Interviewer: The target is holo-[acyl-carrier-protein] synthase from Candidatus Omnitrophota: MNNILGIGIDALSIPRFSAAVEKNSKKFFKKIFTAEEIEHGKTKKIISTHMAGKFAGKEAVKKALPEGALIGLKWRDIEILNNKDGKPYVILHGRARKLKEKYKVSEIFISISHTDDTAIANAVVIGG

The starting nanobody, numbered sequentially: EVQLVESGGGLVQAGGSLRLSCVASGIVIEFLELAWYRQPPGNERDWVATIIGDRTVYADSVKGRFTVSRDNAKNTLYLQMNSLEPEDTATYYCWDNVFEIWGQGTLVTVSS

In silico complex, binder last:
């Protein structure tokens, strides 16, 4: 039986996130999001809301991981995509994938929601 | 142009305190992962502390003595260093993990 290893939650201002993306240029966006995340975001009516939600998701996942696992984790190593039903799911890459093995993570569940101006995400890390 | 500029270093006696600042220009740090590193004389650069969103992580050697914080309105990262020891003598650098940009460093010398 698997245990809850951690829970994370993050909330952020969509306007402030969008402004930071604009001021920090396209390089910021590409440093945080994978090519596939960016391509999927382009299919959305309001890309800024969608990408703010994914960023909140990445933050929630980072918060749900053990403290020692945070060092050196790149944002792109926590990829958030959507299945055909629109439900978000997490793929871990690079060092994050190695940490999955180290901490015996079996599953990461996330949920993402938003209002007009706030994105919020929750993550639950299962393993043991 | 993106720059990180450290300040606040200097000479301090063991047991003393210093507060370092890292002012960012050309970028907005609010959503960045930021860190402090230090390079002791003649040694490699060592990780000190990281701030990720509202969470902070510290190297064991500084835990309980150092505090990292961020002021998004001033676009500034801070390192409060208390109970300083001669082993803390180093050039301190700030770094961001998104653009992978280093500051120029500020020298801290702790005398016994």
């Amino acid at each position: 039986m698997n245990n809850i290893l951690g829970i994370g939650i993050d909330a952020l201002s969509i306007p402030r996130f969008s402004a930071a993306v604009e001021k920090n240029s396209k390089k910021f966006f590409k440093k945080i999001f994978t090519a596939e995340e960016i391509e999927h975001g382009k299919t959305k009516k309001i890309i800024s809301t969608h990408m703010a939600g994914k960023f909140a998701g990445k933050e929630a996942v980072k918060k749900a991981l053990p403290e020692g696992a945070l060092i050196g984790l790149k944002w792109r190593d926590i990829e958030i995509l959507n299945n055909k039903d629109g439900k978000p799911y997490v793929i871990l890459h690079g060092r994050a994938r190695k940490l999955k093995e180290k901490y015996k993570v079996s599953e990461i569940f996330i949920s993402i929601s938003h209002t007009d101006d706030t994105a919020i995400a929750n993550a639950v890390v299962i393993g043991g | 142009e993106v720059q990180l500029v450290e300040s606040g270093g200097g000479l301090v006696q063991a047991g003393g305190s210093l507060r370092l600042s890292c002012v960012a220009s050309g970028i907005v740090i609010e959503f960045l992962e930021l860190a402090w590193y230090r390079q002791p004389p003649g040694n490699e650069r060592d990780w000190v502390a990281t701030i990720i969103g509202d969470r902070t992580v510290y190297a064991d050697s500084v835990k309980g003595r150092f505090t990292v914080s961020r002021d998004n309105a001033k676009n500034t990262l801070y390192l409060q260093m208390n109970s300083l020891e001669p082993e803390d003598t180093a050039t301190y650098y700030c770094w961001d993990n998104v653009f992978e940009i280093w500051g120029q460093g500020t020298l801290v010398t702790v005398s016994s």

Designer: All structures and binding outcomes here come from computation, not measurement.

Interviewer: The first mutant is G26V+R55I. Gly26 in CDR1 grazes the target's Lys23, while Arg55 in CDR2 hydrogen-bonds to the target backbone and lies against Glu67 and Leu70. What happens?

Designer: Predicted binding is essentially unchanged, so the starting design remains the parent. Val26 makes only glancing contact, and Ile55 rests on target Lys63. The arginine's hydrogen bonds appear dispensable.

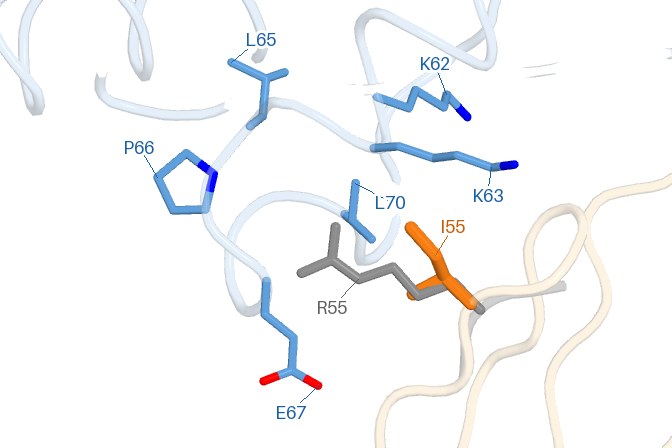
R55I near target Lys63, Glu67 and Leu70, with the old side chain gray, the new one orange and target residues blue. The close-ups each come from a single predicted structure, whose polar contacts are dashed; the text goes by what most predictions agree on, which may be fewer bonds.

Interviewer: What about V57Y+F99M? Val57 in CDR2 touches the target's Glu67, Leu70 and Ile71; Phe99 in CDR3 touches its Asn24, Lys27 and Phe28.

Designer: The pair is predicted to boost binding and becomes the parent. Tyr57 keeps the same neighbors, and Met99 keeps Lys27 and Phe28. The tyrosine may cover that largely hydrophobic patch better, but either swap could be responsible.

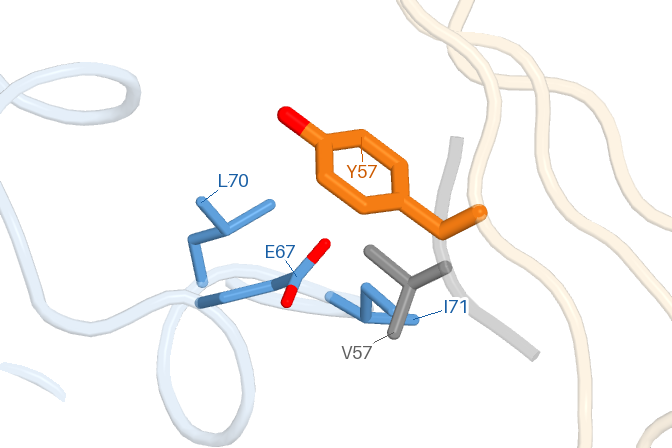
V57Y beside target Glu67, Leu70 and Ile71.

Interviewer: E30R+E33L replaces two CDR1 glutamates, which form salt bridges with the target's Arg16 and Lys62, respectively.

Designer: Predicted binding is sharply reduced, and no reliable pose emerges. Removing both acids and adding a positive charge probably suits these basic partners poorly.

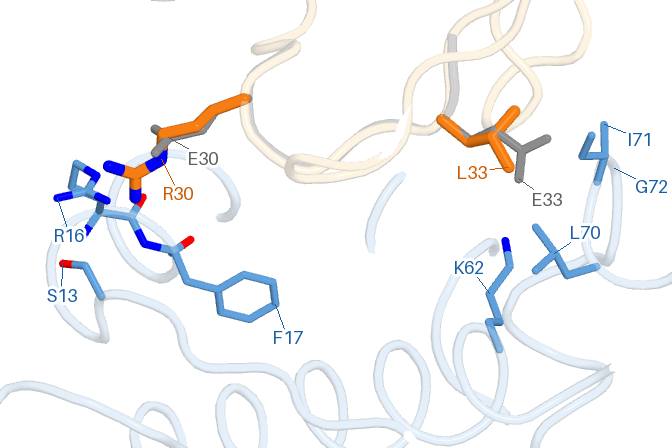
E30R+E33L overlaid on the parent's pose, near target Arg16 and Lys62.

Interviewer: And L32K+Y57F+M99I? Leu32 in CDR1 and Met99 both touch the target's Phe28, and Tyr57 covers its Leu70 patch.

Designer: This is predicted to diminish binding greatly, again with an uncertain pose. Lysine beside a hydrophobic ring, on a lysine-rich face, is one suspect among the three swaps.

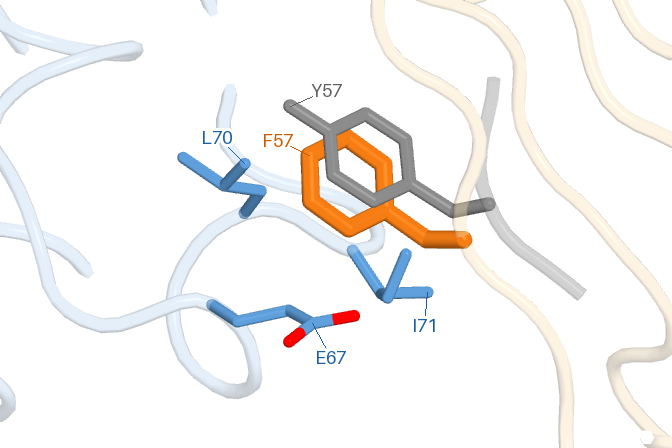
Y57F beside target Glu67, Leu70 and Ile71.

Interviewer: In G26S+E30A, Gly26 has no stable partner, and Glu30 pairs with the target's Arg16.

Designer: Predicted binding is greatly reduced. Ser26 brushes target Lys23 and Asn24, while Ala30 loses the salt bridge. The missing charge may matter, though replacing glycine could also disturb the loop.

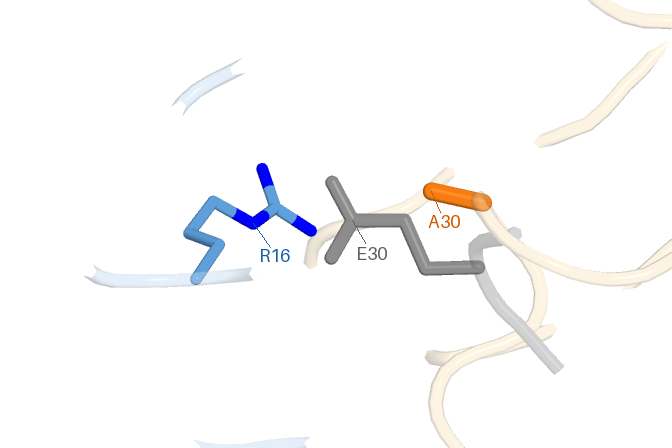
E30A next to target Arg16.

Interviewer: F31N changes a CDR1 ring nestled among the target's Arg16, Phe17, Ala20 and Phe55. How does it fare?

Designer: It is predicted to diminish binding. Asn31 merely grazes target Glu59. A small polar side chain probably cannot fill that largely hydrophobic pocket.

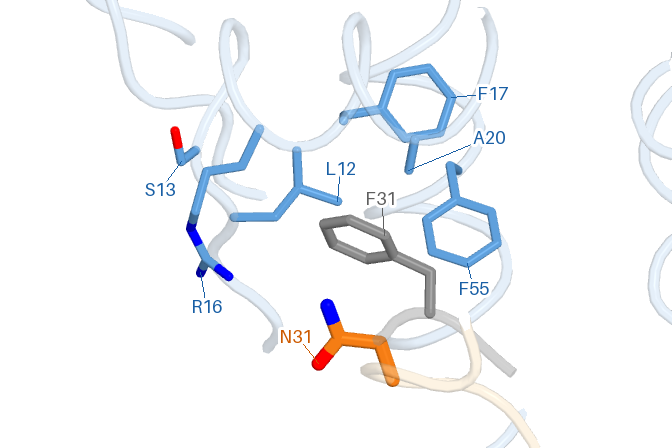
F31N among target Arg16, Phe17, Ala20 and Phe55.

Interviewer: Next is L32N+G53R. Leu32 lies on the target's Phe28, and Gly53 in CDR2 has no lasting contact.

Designer: Predicted binding is improved, making this the parent. Arg53 forms a salt bridge with target Asp10, hydrogen-bonds to the Ala11 backbone and lies against Phe55 and Glu59. Asn32 makes only light contact, and the nanobody's Glu33 loses its salt bridge. Reaching the acidic patch plausibly outweighs those losses.

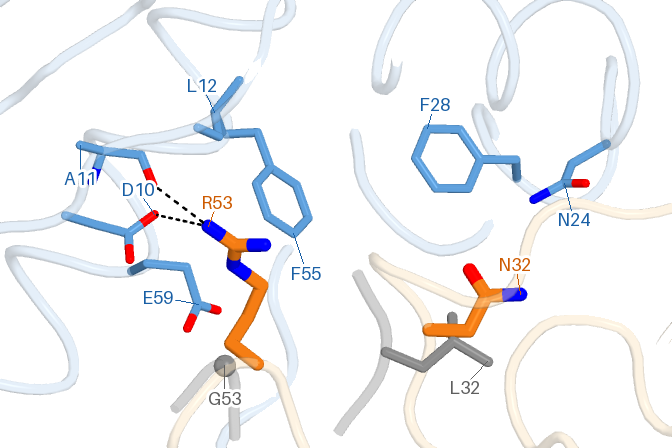
L32N+G53R with target Asp10, Ala11, Phe28, Phe55 and Glu59.

Interviewer: What of N97R? Asn97 in CDR3 hydrogen-bonds through its backbone to the target's Lys31.

Designer: Predicted binding is about the same, and the parent stays. Arg97 only skims that lysine, apparently finding no useful partner.

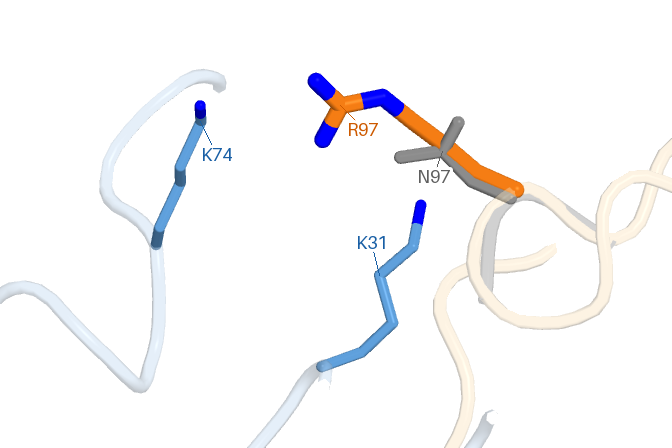
N97R near target Lys31 and Lys74.

Interviewer: R53L swaps the arginine that reaches the target's Asp10, Ala11, Phe55 and Glu59.

Designer: On its own, that is predicted to diminish binding. Leu53 touches just Glu59 and can form neither the salt bridge nor the hydrogen bond. This suggests that arginine's charge and reach matter here.

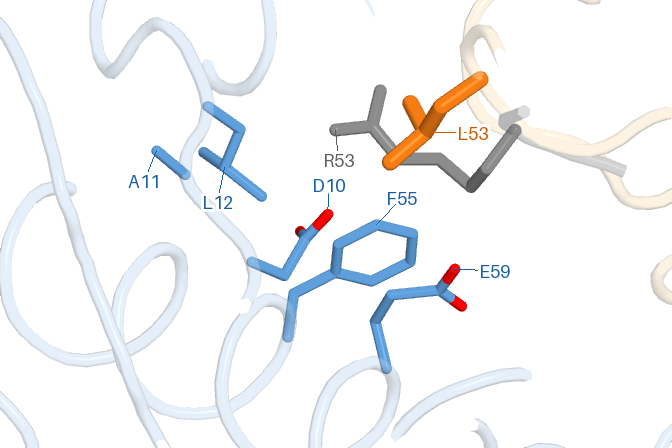
R53L facing target Asp10, Ala11, Phe55 and Glu59.

Interviewer: How about F31Y+I52A+R55G? Phe31 fills its pocket, Ile52 in CDR2 touches the target's Trp75, and Arg55 now pairs with target Glu59 while sitting near Lys62 and Lys63.

Designer: Predicted binding is reduced. Tyr31 keeps only part of the pocket, Ala52 hardly reaches the target, and Gly55 has no steady partner. Poorer packing is a likely cause, though no single swap can be blamed.

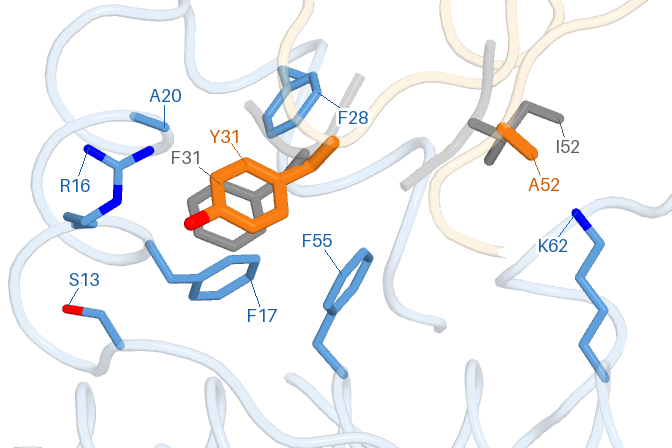
F31Y+I52A with target Phe17, Ala20, Phe55 and Lys62.

Interviewer: Then E30D+Y57R. Glu30 pairs with the target's Arg16, and Tyr57 now contacts its Ala69 and Leu70.

Designer: The pair leaves predicted binding roughly unchanged and is not kept. Asp30 preserves the salt bridge, while Arg57 only brushes target Leu70 and Gly72. A ring at 57 seems optional in this setting.

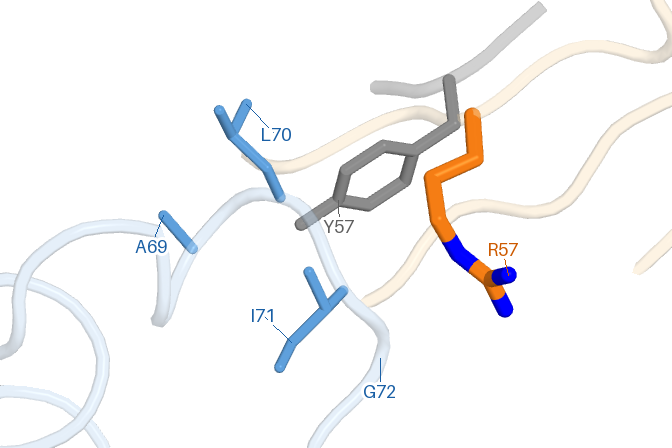
Y57R near target Ala69, Leu70 and Gly72.

Interviewer: R55M replaces the arginine lying between the target's Glu59 and its Lys62 and Lys63.

Designer: Predicted binding holds level, so the parent stands. Met55 rests on Lys63, and the nanobody's Glu33 regains its bridge to Lys62. Losing an attraction and some repulsion together may cancel out.

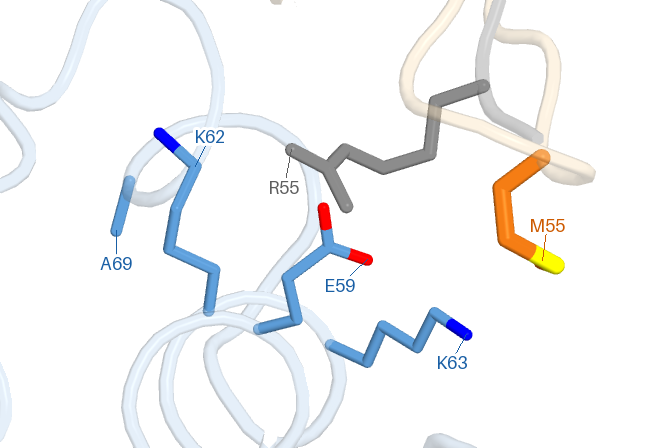
R55M among target Glu59, Lys62 and Lys63.

Interviewer: What about V28A+Y57W+V98I? Val28 in CDR1 lies along the target's Ala19, Ala20 and Lys23, Tyr57 against its Ala69 and Leu70, and Val98 in CDR3 against its Phe28, Lys31 and Trp75.

Designer: Predicted binding is effectively unchanged, and none is carried forward. Ala28 covers less surface, Trp57 hydrogen-bonds to target Glu67, and Ile98 reaches target Ile32. Gains and losses may balance.

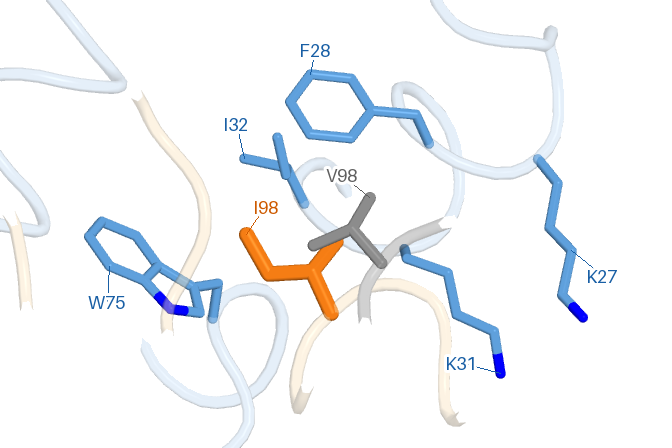
V98I beside target Phe28, Lys31, Ile32 and Trp75.

Interviewer: Now N32M+Y57V+M99F. Asn32 grazes the target's Phe28, Tyr57 contacts its Ala69 and Leu70, and Met99 meets its Asn24 and Lys27.

Designer: This mutant is predicted to diminish binding. Met32 and Phe99 both settle on target Phe28, while Val57 keeps just Leu70. Two swaps undo the earlier V57Y+F99M, which may account for the decline.

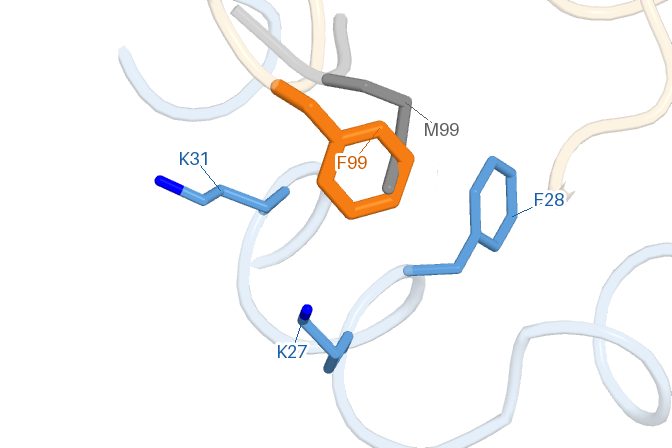
M99F near target Lys27, Phe28 and Lys31, with the parent overlaid on the mutant's pose.

Interviewer: And V28Y+E30D+I52M? Val28 lies along the target's helix around Ala20, Glu30 pairs with its Arg16, and Ile52 touches its Trp75.

Designer: Together they are predicted to boost binding, giving a new parent. Tyr28 lies against target Lys23 and Asn24, and Met52 extends to Glu59 and Lys62. Broader packing may explain it. Asp30 has no stable contact, so the Arg16 bridge appears nonessential.

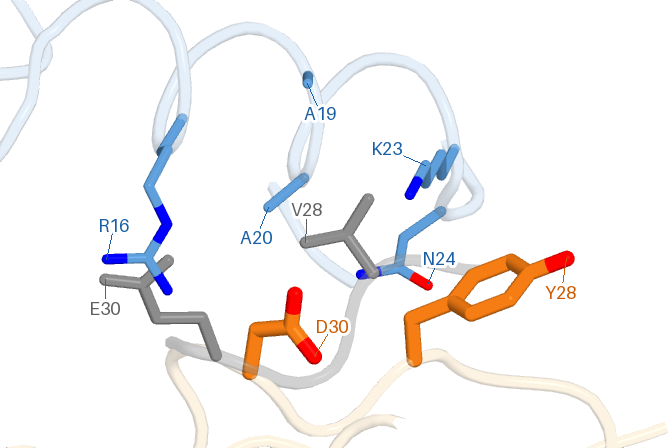
V28Y+E30D along target Arg16, Ala20, Lys23 and Asn24.

Interviewer: In N32H+V98Y, Asn32 skims the target's Phe28, and Val98 sits among its Phe28, Ile32 and Trp75.

Designer: Predicted binding is heavily reduced. His32 presses on Phe28, and Tyr98 keeps valine's neighbors while adding a hydrogen bond to Trp75. Those contacts don't explain the drop, though two added rings might crowd the site.

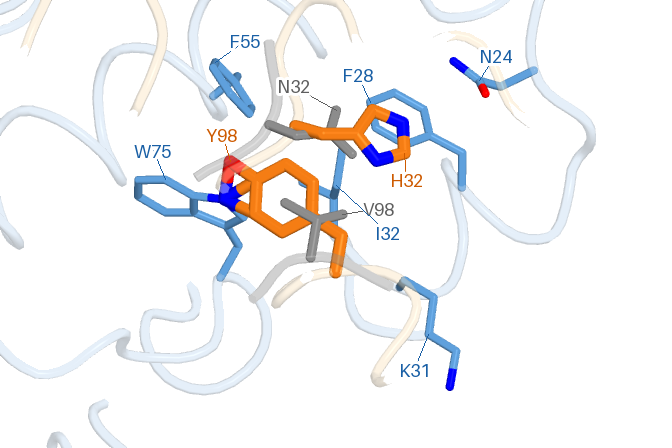
N32H+V98Y around target Phe28, Ile32 and Trp75.

Interviewer: What does R55V do? In this parent, Arg55 simply rests against the target's Lys63.

Designer: Predicted binding is improved, and the swap is kept. Val55 retains that contact without placing a positive charge beside the lysine. That may help, although isoleucine and methionine brought no predicted gain in earlier parents, so shape or context probably matters too.

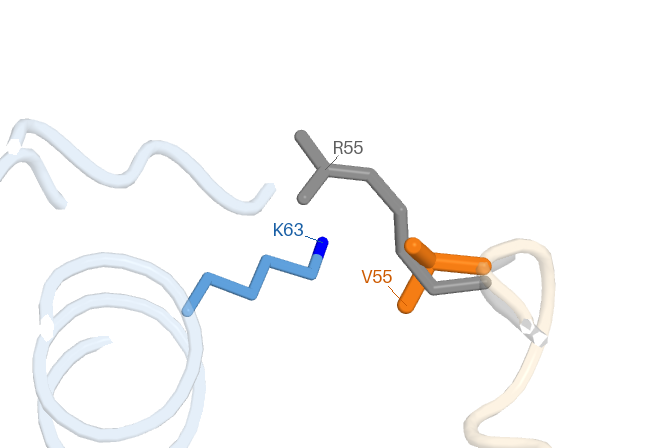
R55V against target Lys63.

Interviewer: Which design comes out best overall?

Designer: That last mutant, V28Y+E30D+L32N+I52M+G53R+R55V+V57Y+F99M relative to the start, with greatly improved predicted binding and a confidently modelled interface: EVQLVESGGGLVQAGGSLRLSCVASGIYIDFNELAWYRQPPGNERDWVATIMRDVTYYADSVKGRFTVSRDNAKNTLYLQMNSLEPEDTATYYCWDNVMEIWGQGTLVTVSS

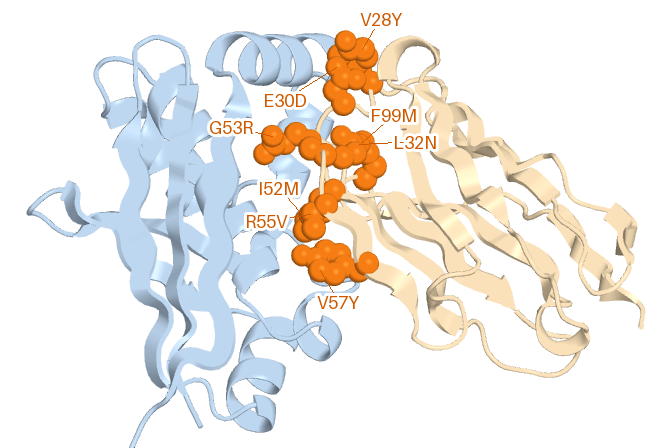
The final complex, with the target pale blue, the nanobody pale orange and changed side chains as orange spheres.

Interviewer: So what does this target want from a binder?

Designer: The predictions most clearly favor phenylalanine at nanobody position 31, filling the pocket by target Phe17 and Phe55, and arginine at 53, reaching target Asp10 and Glu59. They also favor small, neutral valine at 55 beside target Lys63.

With less certainty, since these swaps came in groups, they favor tyrosines at 28 and 57, methionines at 52 and 99, and valine or isoleucine at 98 against target Phe28 and Trp75. Acids at 30 and 33, near target Arg16 and Lys62, look worth keeping even though their salt bridges come and go.

They argue against a small polar residue at 31, leucine at 53, stripping the CDR1 acids, and adding rings at 32 and 98 together. Lysine at 32 is also suspect on a face already rich in positive charge.